Substitutions in a minibinder against ribosomal RNA large subunit methyltransferase H

The target, methyltransferase H from Betaproteobacteria: MKLLVIAVGHKMPQWVQIACEDYLKRMPREYTLEVKELKPDITPSKEALKIRQVIAKGDHVIAMDEHGMDITTLHMSKTMTNWRLLGKNIALIIGGANGLDQSILQMANEIWRLSSLTLPHAMARLLLIEQLYRSYTILENHPYHRE

The starting binder, a helical protein of 94 residues: HDFEAYEDLAADIDDPEVARKGAALFVAVMRAEESGFDPEAAREVARAFVELFRAFGPDRRRDAEEFLDAFAERFRDQPNIRRELEEVRREFRS

Here is the predicted structure of the unmutated complex.
Amino acid sequence: MKLLVIAVGHKMPQWVQIACEDYLKRMPREYTLEVKELKPDITPSKEALKIRQVIAKGDHVIAMDEHGMDITTLHMSKTMTNWRLLGKNIALIIGGANGLDQSILQMANEIWRLSSLTLPHAMARLLLIEQLYRSYTILENHPYHRE
Amino acid sequence: HDFEAYEDLAADIDDPEVARKGAALFVAVMRAEESGFDPEAAREVARAFVELFRAFGPDRRRDAEEFLDAFAERFRDQPNIRRELEEVRREFRS
């Protein structure tokens, strides 16, 4: 199963990039985690065209939005189990500064809210990646989730 | 929402394990801020700090203590955080 984070955004602080890359390397082949960075564009609708080109046919699409469902780490870990059982790859989408175009929200299978805080793009990406890793460690009873 | 003092100290982080534990600490703090710094969230921040201290190791104990001091100053007005960080100091002082 592949988890693809599609992030519309700019360069992250070095320590954030190092941490994110380390989380990616620690994910097992059963839950391969990858990030595709997309450059911001003038409008969310132009960004949506680029996002749709990255989404594979049959992917389970999850969009991050402030009006989405609040997600716990436990819920995320249970969802990862279900995705693997269905044999689907997952696309998780983080929009740029102006958010995601309505066309992306309408095509998404799920819409999540990661945090009630307004976060800079780099922090939202860090939060999603850390939570995906923590969710995996819950499934495997790895000590990280108890930290 | 920003940890400018943390970012200054983090600018020299190039060890992936230290960076990852720092990220976990940042996430724990974001969660604590969402909760209004309730006691359970404050304990999660402390656990993340313990793991960050361990990632620094005994050879970098003073660097880790400087990091904790900067963080404690940033959140000095949050009694639950202050209490938990004093427990972390106590654990690693000896």

The site on the target includes a helix bearing Trp15, Ile18, Asp22 and Tyr23, a loop from Leu114 to Pro120, a helix bearing Met123, Leu126, Leu127 and Gln131, and the terminal Glu147. The binder lays its second helix across this surface, flanked by its first and third. All structures and binding outcomes here come from computation, and none is measured. Each mutant is built on and compared with the baseline, the best design up to that point.

The binder's Ala19, in the second helix, touches the target's Ile18 and Ala19. Were the binder to carry Ala19Val, how would it fare against the baseline? It is predicted to bind worse. Valine adds contact with the target's Trp15, but the binder's Pro16 leaves Ile18 and Asp22, and its Arg31 loses a hydrogen bond to the backbone of Leu114. The branched side chain may be too bulky for so close an approach.

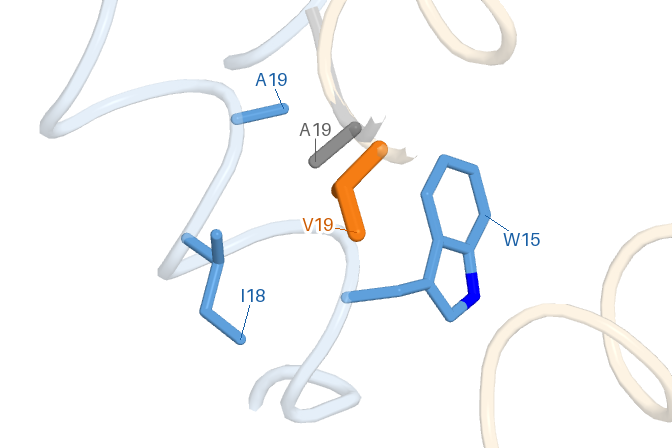
Ala19Val beside the target's Trp15, Ile18 and Ala19, with the old side chain gray, the new one orange and target residues blue. Throughout, dashed lines are the polar contacts of just the one model drawn; some don't hold up in repeat predictions, and the text doesn't count them.

Tyr6, in the binder's first helix, rests against the target's Trp15. Is the interaction likely to be reinforced by Tyr6Gln? No, it is predicted to be undermined. Glutamine only grazes Trp15, and the binder's Arg31 again loses its bond to Leu114. A flexible polar amide probably covers the indole less well than an aromatic ring.

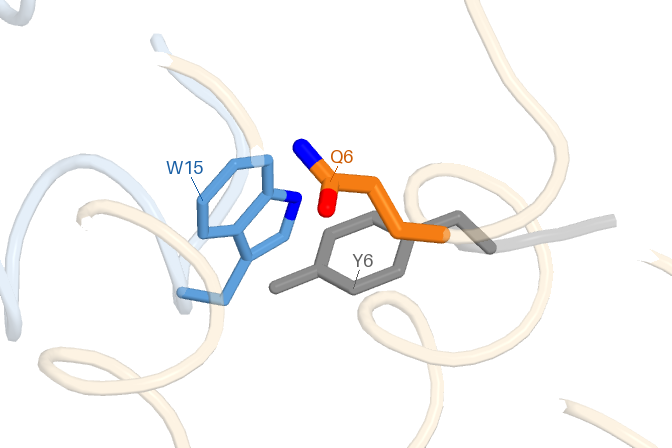
Tyr6Gln beside the target's Trp15.

The binder's Ile13, in a loop, just brushes the target's Ile18. Its Arg20 forms a salt bridge with Asp22, has a backbone hydrogen bond with Tyr23 and lies against Tyr23 and Arg26. Assume Ile13Arg+Arg20Lys is introduced. Is binding predicted to drop? Yes, a drop is predicted. Arg13 finds no lasting partner, while Lys20 touches Asp22 without the salt bridge or the other contacts. Losing arginine's broad guanidinium group is a plausible cause, though the two substitutions cannot be separated.

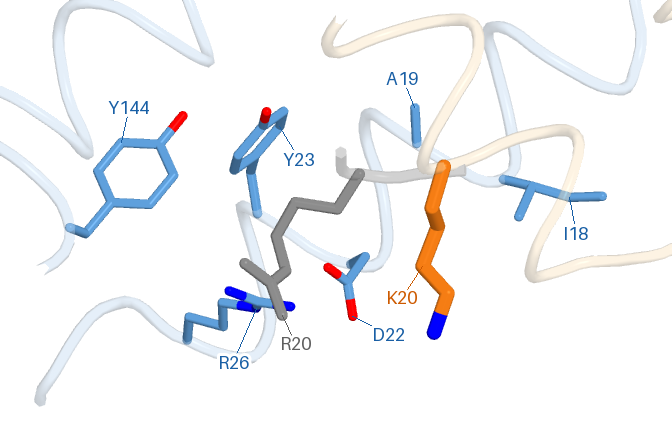
Arg20Lys among target residues including Asp22, Tyr23 and Arg26.

Asp14, in the same binder loop, skims the target's Ile18. True or false: Asp14Glu would outperform the baseline. False, the two are predicted to tie, and the baseline stays. Glutamate only skims the target's Gln14 and Ile18, so a longer acid at this edge seems to change little.

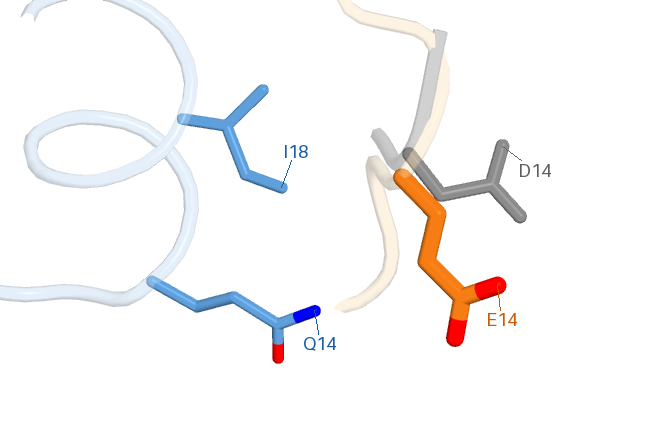
Asp14Glu near the target's Gln14 and Ile18.

The binder's Ala10 touches the target's Trp15, and its Val27 sits against Leu127 and Glu130. How would a binder carrying Ala10Leu+Val27Asp fare? It is expected to bind far worse. The mutant cannot be placed on the target with confidence, so its contacts are unknown. Aspartate would put a negative charge against a leucine and beside a glutamate, which makes it the likelier culprit, but neither substitution is tested alone.

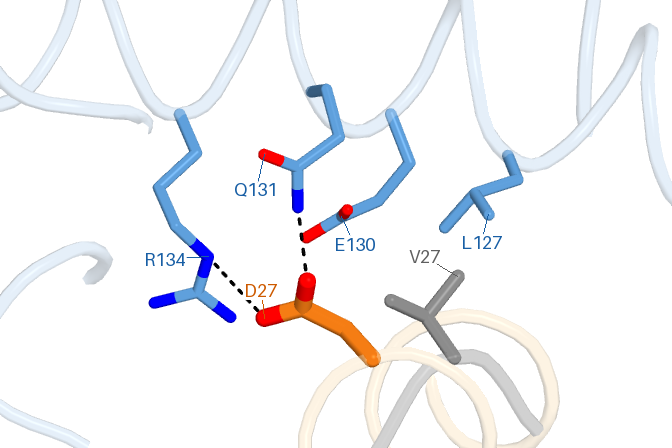
Val27Asp with the target's Leu127, Glu130, Gln131 and Arg134.

Glu51, in the binder's third helix, lies against the target's like-charged Glu147. Is Glu51Arg likely to strengthen the interaction? No, it leaves predicted binding about as it is, and it is not kept. Arginine removes the charge conflict and still touches Glu147, but forms no salt bridge. Perhaps charge at this spot on the rim matters little.

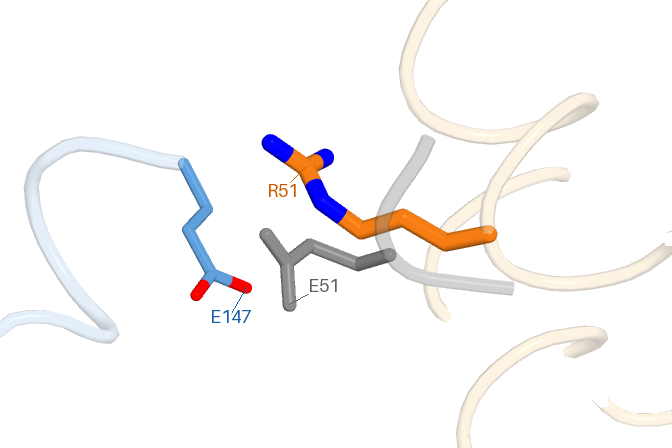
Glu51Arg beside the target's Glu147.

The binder's Glu33, in the second helix, has only glancing contact with the target's Leu117. With Glu33Pro, is binding predicted to drop? Yes, and steeply. No reliable bound arrangement emerges. Proline lacks the backbone NH that a helix needs, so it probably distorts the binder's main contact helix, however little the old side chain contributes.

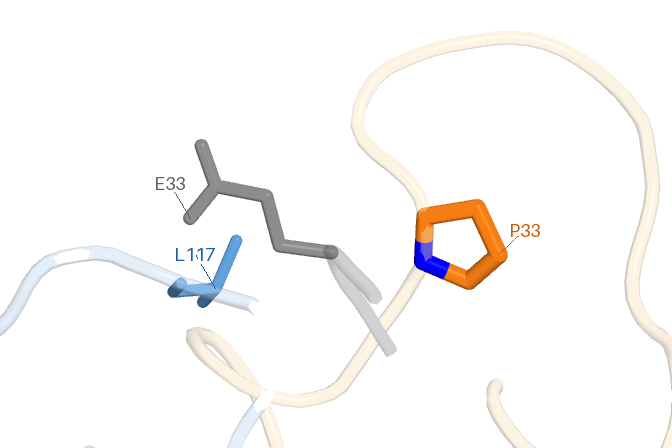
Glu33Pro near the target's Leu117, with the mutant laid onto the earlier design's pose.

The binder's Ala10 offers the target's Trp15 just a methyl group. True or false: Ala10Phe would outperform the baseline. True, it is predicted to bind better, and it becomes the baseline. Phenylalanine keeps the same partner, and its ring presumably buries more of the indole's flat, nonpolar face.

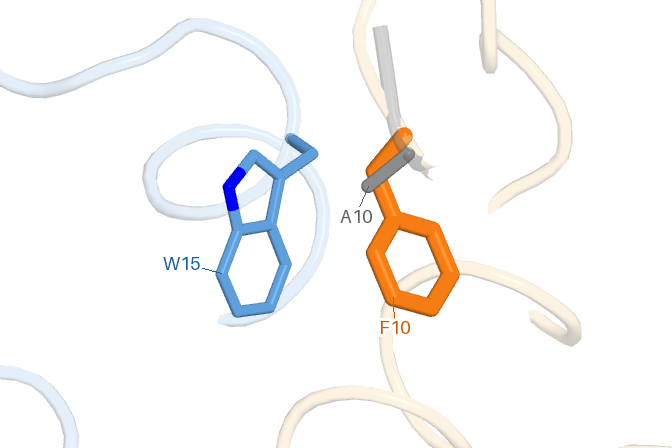
Ala10Phe beside the target's Trp15.

The binder's Phe26 contacts the target's Met123. Its Glu34 hydrogen-bonds to Ser115 and the backbone of Ser116, and also touches Leu117. How would Phe26Met+Glu34Leu fare against the baseline? It is predicted to fare far worse. Met26 meets Trp15 instead of Met123, and Leu34 lies against both serines without bonding to them. The binder's Arg20 and Arg31 also lose their backbone hydrogen bonds. Leucine's inability to satisfy the polar loop is a likely cause, though this pair alone cannot settle the blame.

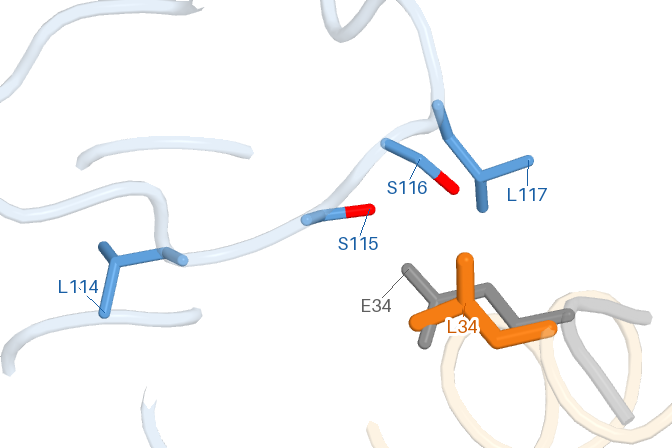
Glu34Leu with the target's Leu114, Ser115, Ser116 and Leu117.

The binder's Arg31 hydrogen-bonds to the target's Gln131 and the backbone of Leu114. Is the interaction likely to be reinforced by Arg31Asp? No, it is expected to weaken. Aspartate keeps no stable contact with the target, and the binder's Glu34 slips off Leu117. The position appears to need a long hydrogen-bond donor, and aspartate is a short acceptor.

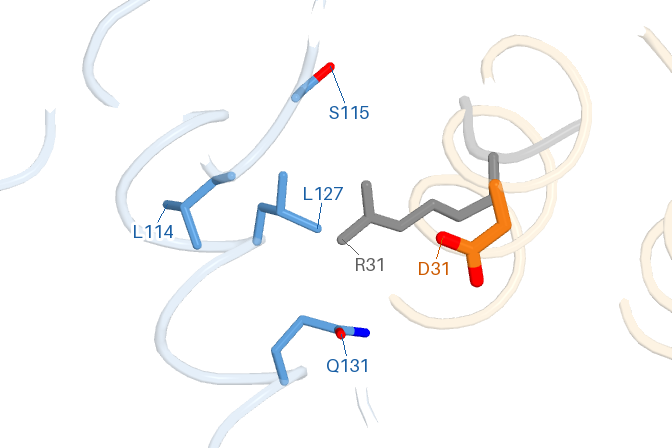
Arg31Asp with the target's Leu114, Ser115, Leu127 and Gln131.

The binder's Phe10 lies against the target's Trp15, and Pro16, at the start of its second helix, touches Ile18 and Asp22. Assume Phe10Ala+Pro16Lys is introduced. Is binding predicted to drop? Yes, by a large margin. The mutant's position on the target becomes uncertain. Reverting to Ala10 gives up the earlier gain, but the starting design docks with alanine there, which points to Lys16 as a further problem. Proline's compact ring may both fit the contact and help start the helix.

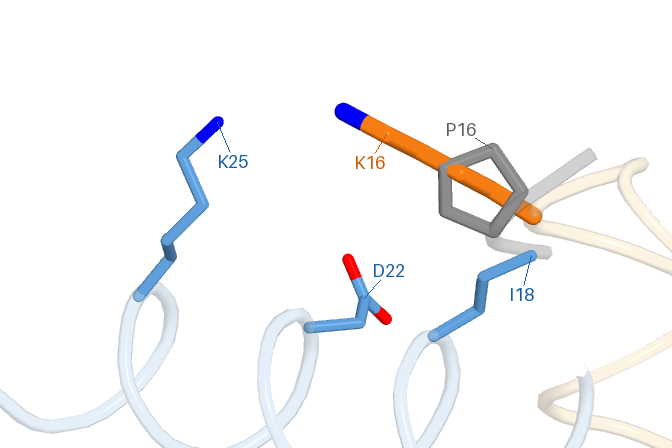
Pro16Lys with the target's Ile18, Asp22 and Lys25.

Glu7, in the binder's first helix, is only in light contact with the target's Pro13 and Trp15. True or false: Glu7Met would outperform the baseline. True, stronger binding is predicted, and this mutant becomes the baseline. Methionine settles against Pro13, Trp15 and Met123, with a backbone hydrogen bond involving Trp15. The binder's Phe3 shifts from Met123 to Leu117 and Leu119, and its Ile13 gains contact with Trp15 as Tyr6 loses it. A flexible nonpolar chain probably suits this greasy patch better than a carboxylate.

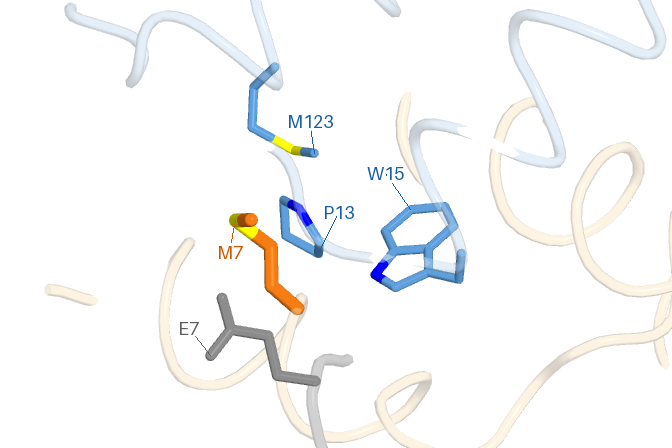
Glu7Met with the target's Pro13, Trp15 and Met123.

The binder's Glu34 still bonds to the target's Ser115 and Ser116. Were the binder to carry Glu34Ala, how would it fare? It is predicted to bind far worse. Alanine has no steady hold on the loop, and contacts shift as far away as the binder's Pro16 and Arg20. This lone substitution suggests that the glutamate's hydrogen bonds help position the whole helix.

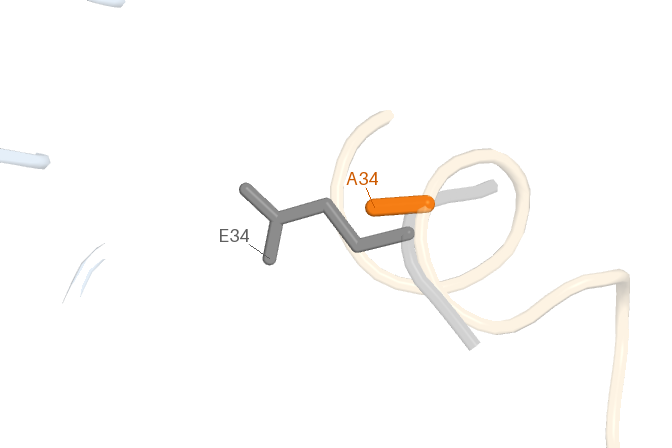
Glu34Ala, with the old binder laid onto the new pose and no target residue close enough to be drawn.

The binder's Ala24 lies at the fringe of the target's Tyr23, Glu130, Arg134 and Tyr144, while its Glu34 holds the serine loop. Is Ala24Phe+Glu34Lys likely to reinforce the interaction? No, it is predicted to undermine it. Phe24 reaches the target's Tyr144 and Glu147, but Lys34 abandons the serines for a hydrogen bond to the backbone of Ile71. The lost loop bonds probably account for the decline, and the effect of Phe24 alone remains unknown.

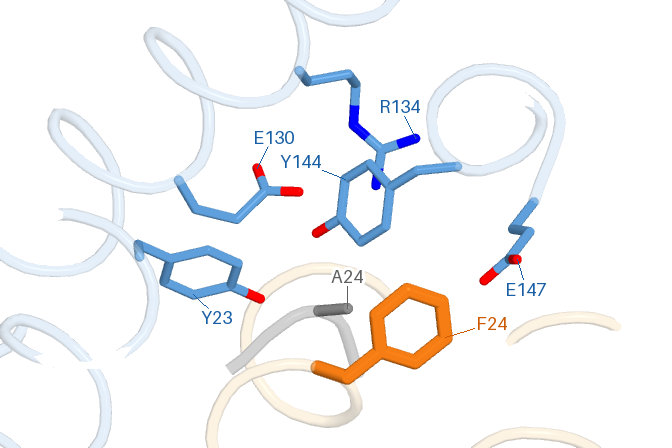
Ala24Phe with the target's Tyr23, Glu130, Arg134, Tyr144 and Glu147.

The binder's Val27 nestles against the target's Leu127 and Glu130. If Val27Ile is introduced, is binding predicted to drop? Yes, sharply. Isoleucine keeps both partners, and the binder's Ala23 loses contact with the target's Tyr23. The contacts explain little of so large a loss, though the extra carbon may crowd a tight space.

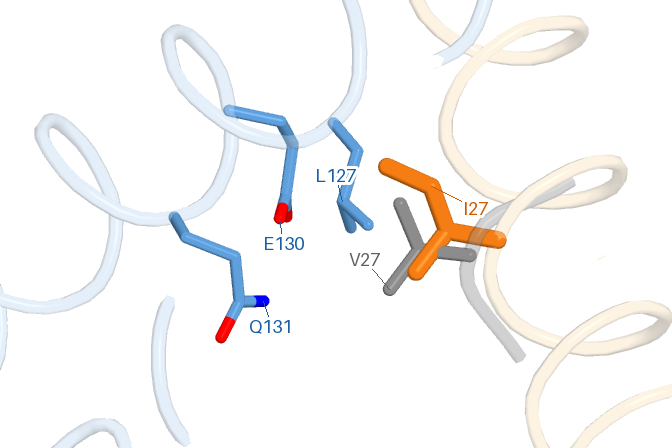
Val27Ile with the target's Leu127, Glu130 and Gln131.

The binder's Phe26 touches the target's Met123, and its Met30 spans Ser115, Leu117, Leu119 and Leu127. True or false: Phe26Met+Met30Ile would outperform the baseline. True, it is predicted to do so, and it becomes the baseline. Met26 reaches Met123, Leu126 and Leu127, Ile30 sits against Leu119 and Met123, and the binder's Phe3 regains Met123. The pair may fit this nonpolar surface more closely, but neither substitution earns the credit alone. Met26 is evidently tolerated here, which adds to the suspicion that Leu34 spoils Phe26Met+Glu34Leu.

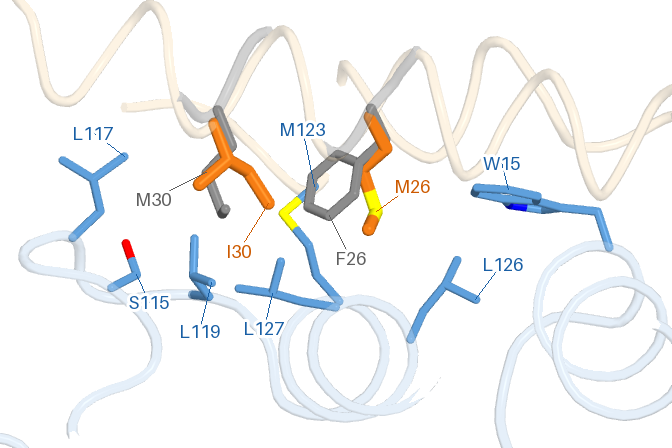
Phe26Met+Met30Ile among target residues including Leu119, Met123, Leu126 and Leu127.

In this repacked baseline, the binder's Glu34 retains its bonds to the target's Ser115 and Ser116. How would Glu34Ala fare now? It is predicted to bind worse. Alanine merely brushes Ser116 and Leu117, and the binder's Arg31 loses its bond to Leu114. The penalty is smaller than before, but the new packing apparently cannot replace the polar anchor.

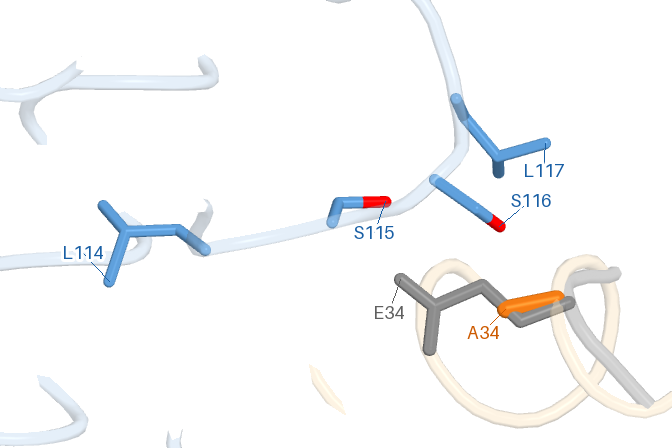
Glu34Ala with the target's Leu114, Ser115, Ser116 and Leu117.

The binder's Val27, now beside Met26 and Ile30, still meets the target's Leu127 and Glu130. Is Val27Ile likely to reinforce the interaction in this setting? No, it is expected to weaken it, though less severely than before. Isoleucine again keeps both partners, while the binder's Arg20 loses its backbone hydrogen bond with the target's Tyr23 and its Ala23 loses touch with the same residue. This suggests that the larger side chain nudges the helix out of place.

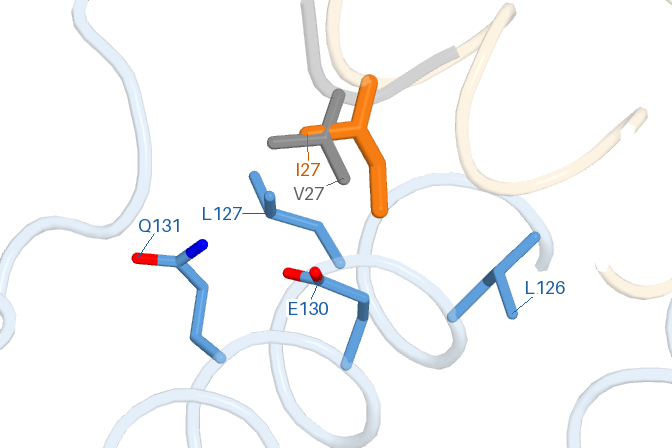
Val27Ile with the target's Leu126, Leu127, Glu130 and Gln131.

The best design overall carries Glu7Met+Ala10Phe+Phe26Met+Met30Ile. It is predicted to bind far better than the starting binder, and its interface is modelled with confidence.

Its sequence: HDFEAYMDLFADIDDPEVARKGAALMVAVIRAEESGFDPEAAREVARAFVELFRAFGPDRRRDAEEFLDAFAERFRDQPNIRRELEEVRREFRS

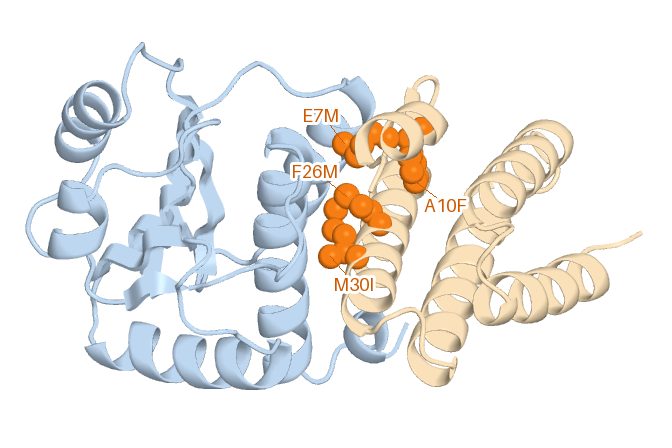
The whole final complex, with the target pale blue, the binder pale orange and the side chains that differ from the start as orange spheres.

The predictions favor nonpolar coverage of the target's Trp15 and of the surface formed by Leu119, Met123, Leu126 and Leu127. On the binder, that means methionine at 7, an aromatic ring at 10, and methionine at 26 paired with isoleucine at 30. Tyrosine is preferred to glutamine at 6.

They also favor keeping the binder's polar anchors: Glu34 for the target's Ser115 and Ser116, Arg31 for Leu114 and Gln131, and, on less direct evidence, Arg20 for Asp22 and Tyr23. Close approaches call for compact binder residues, namely Pro16, Ala19 and Val27, while the substitutions tried at 14 and 51 make little difference. The predictions weigh against extra bulk at 19 or 27, proline at 33 within the contact helix, and replacements at 31 or 34 that give up the hydrogen bonds to the target's loop, and they probably disfavor an acid at 27.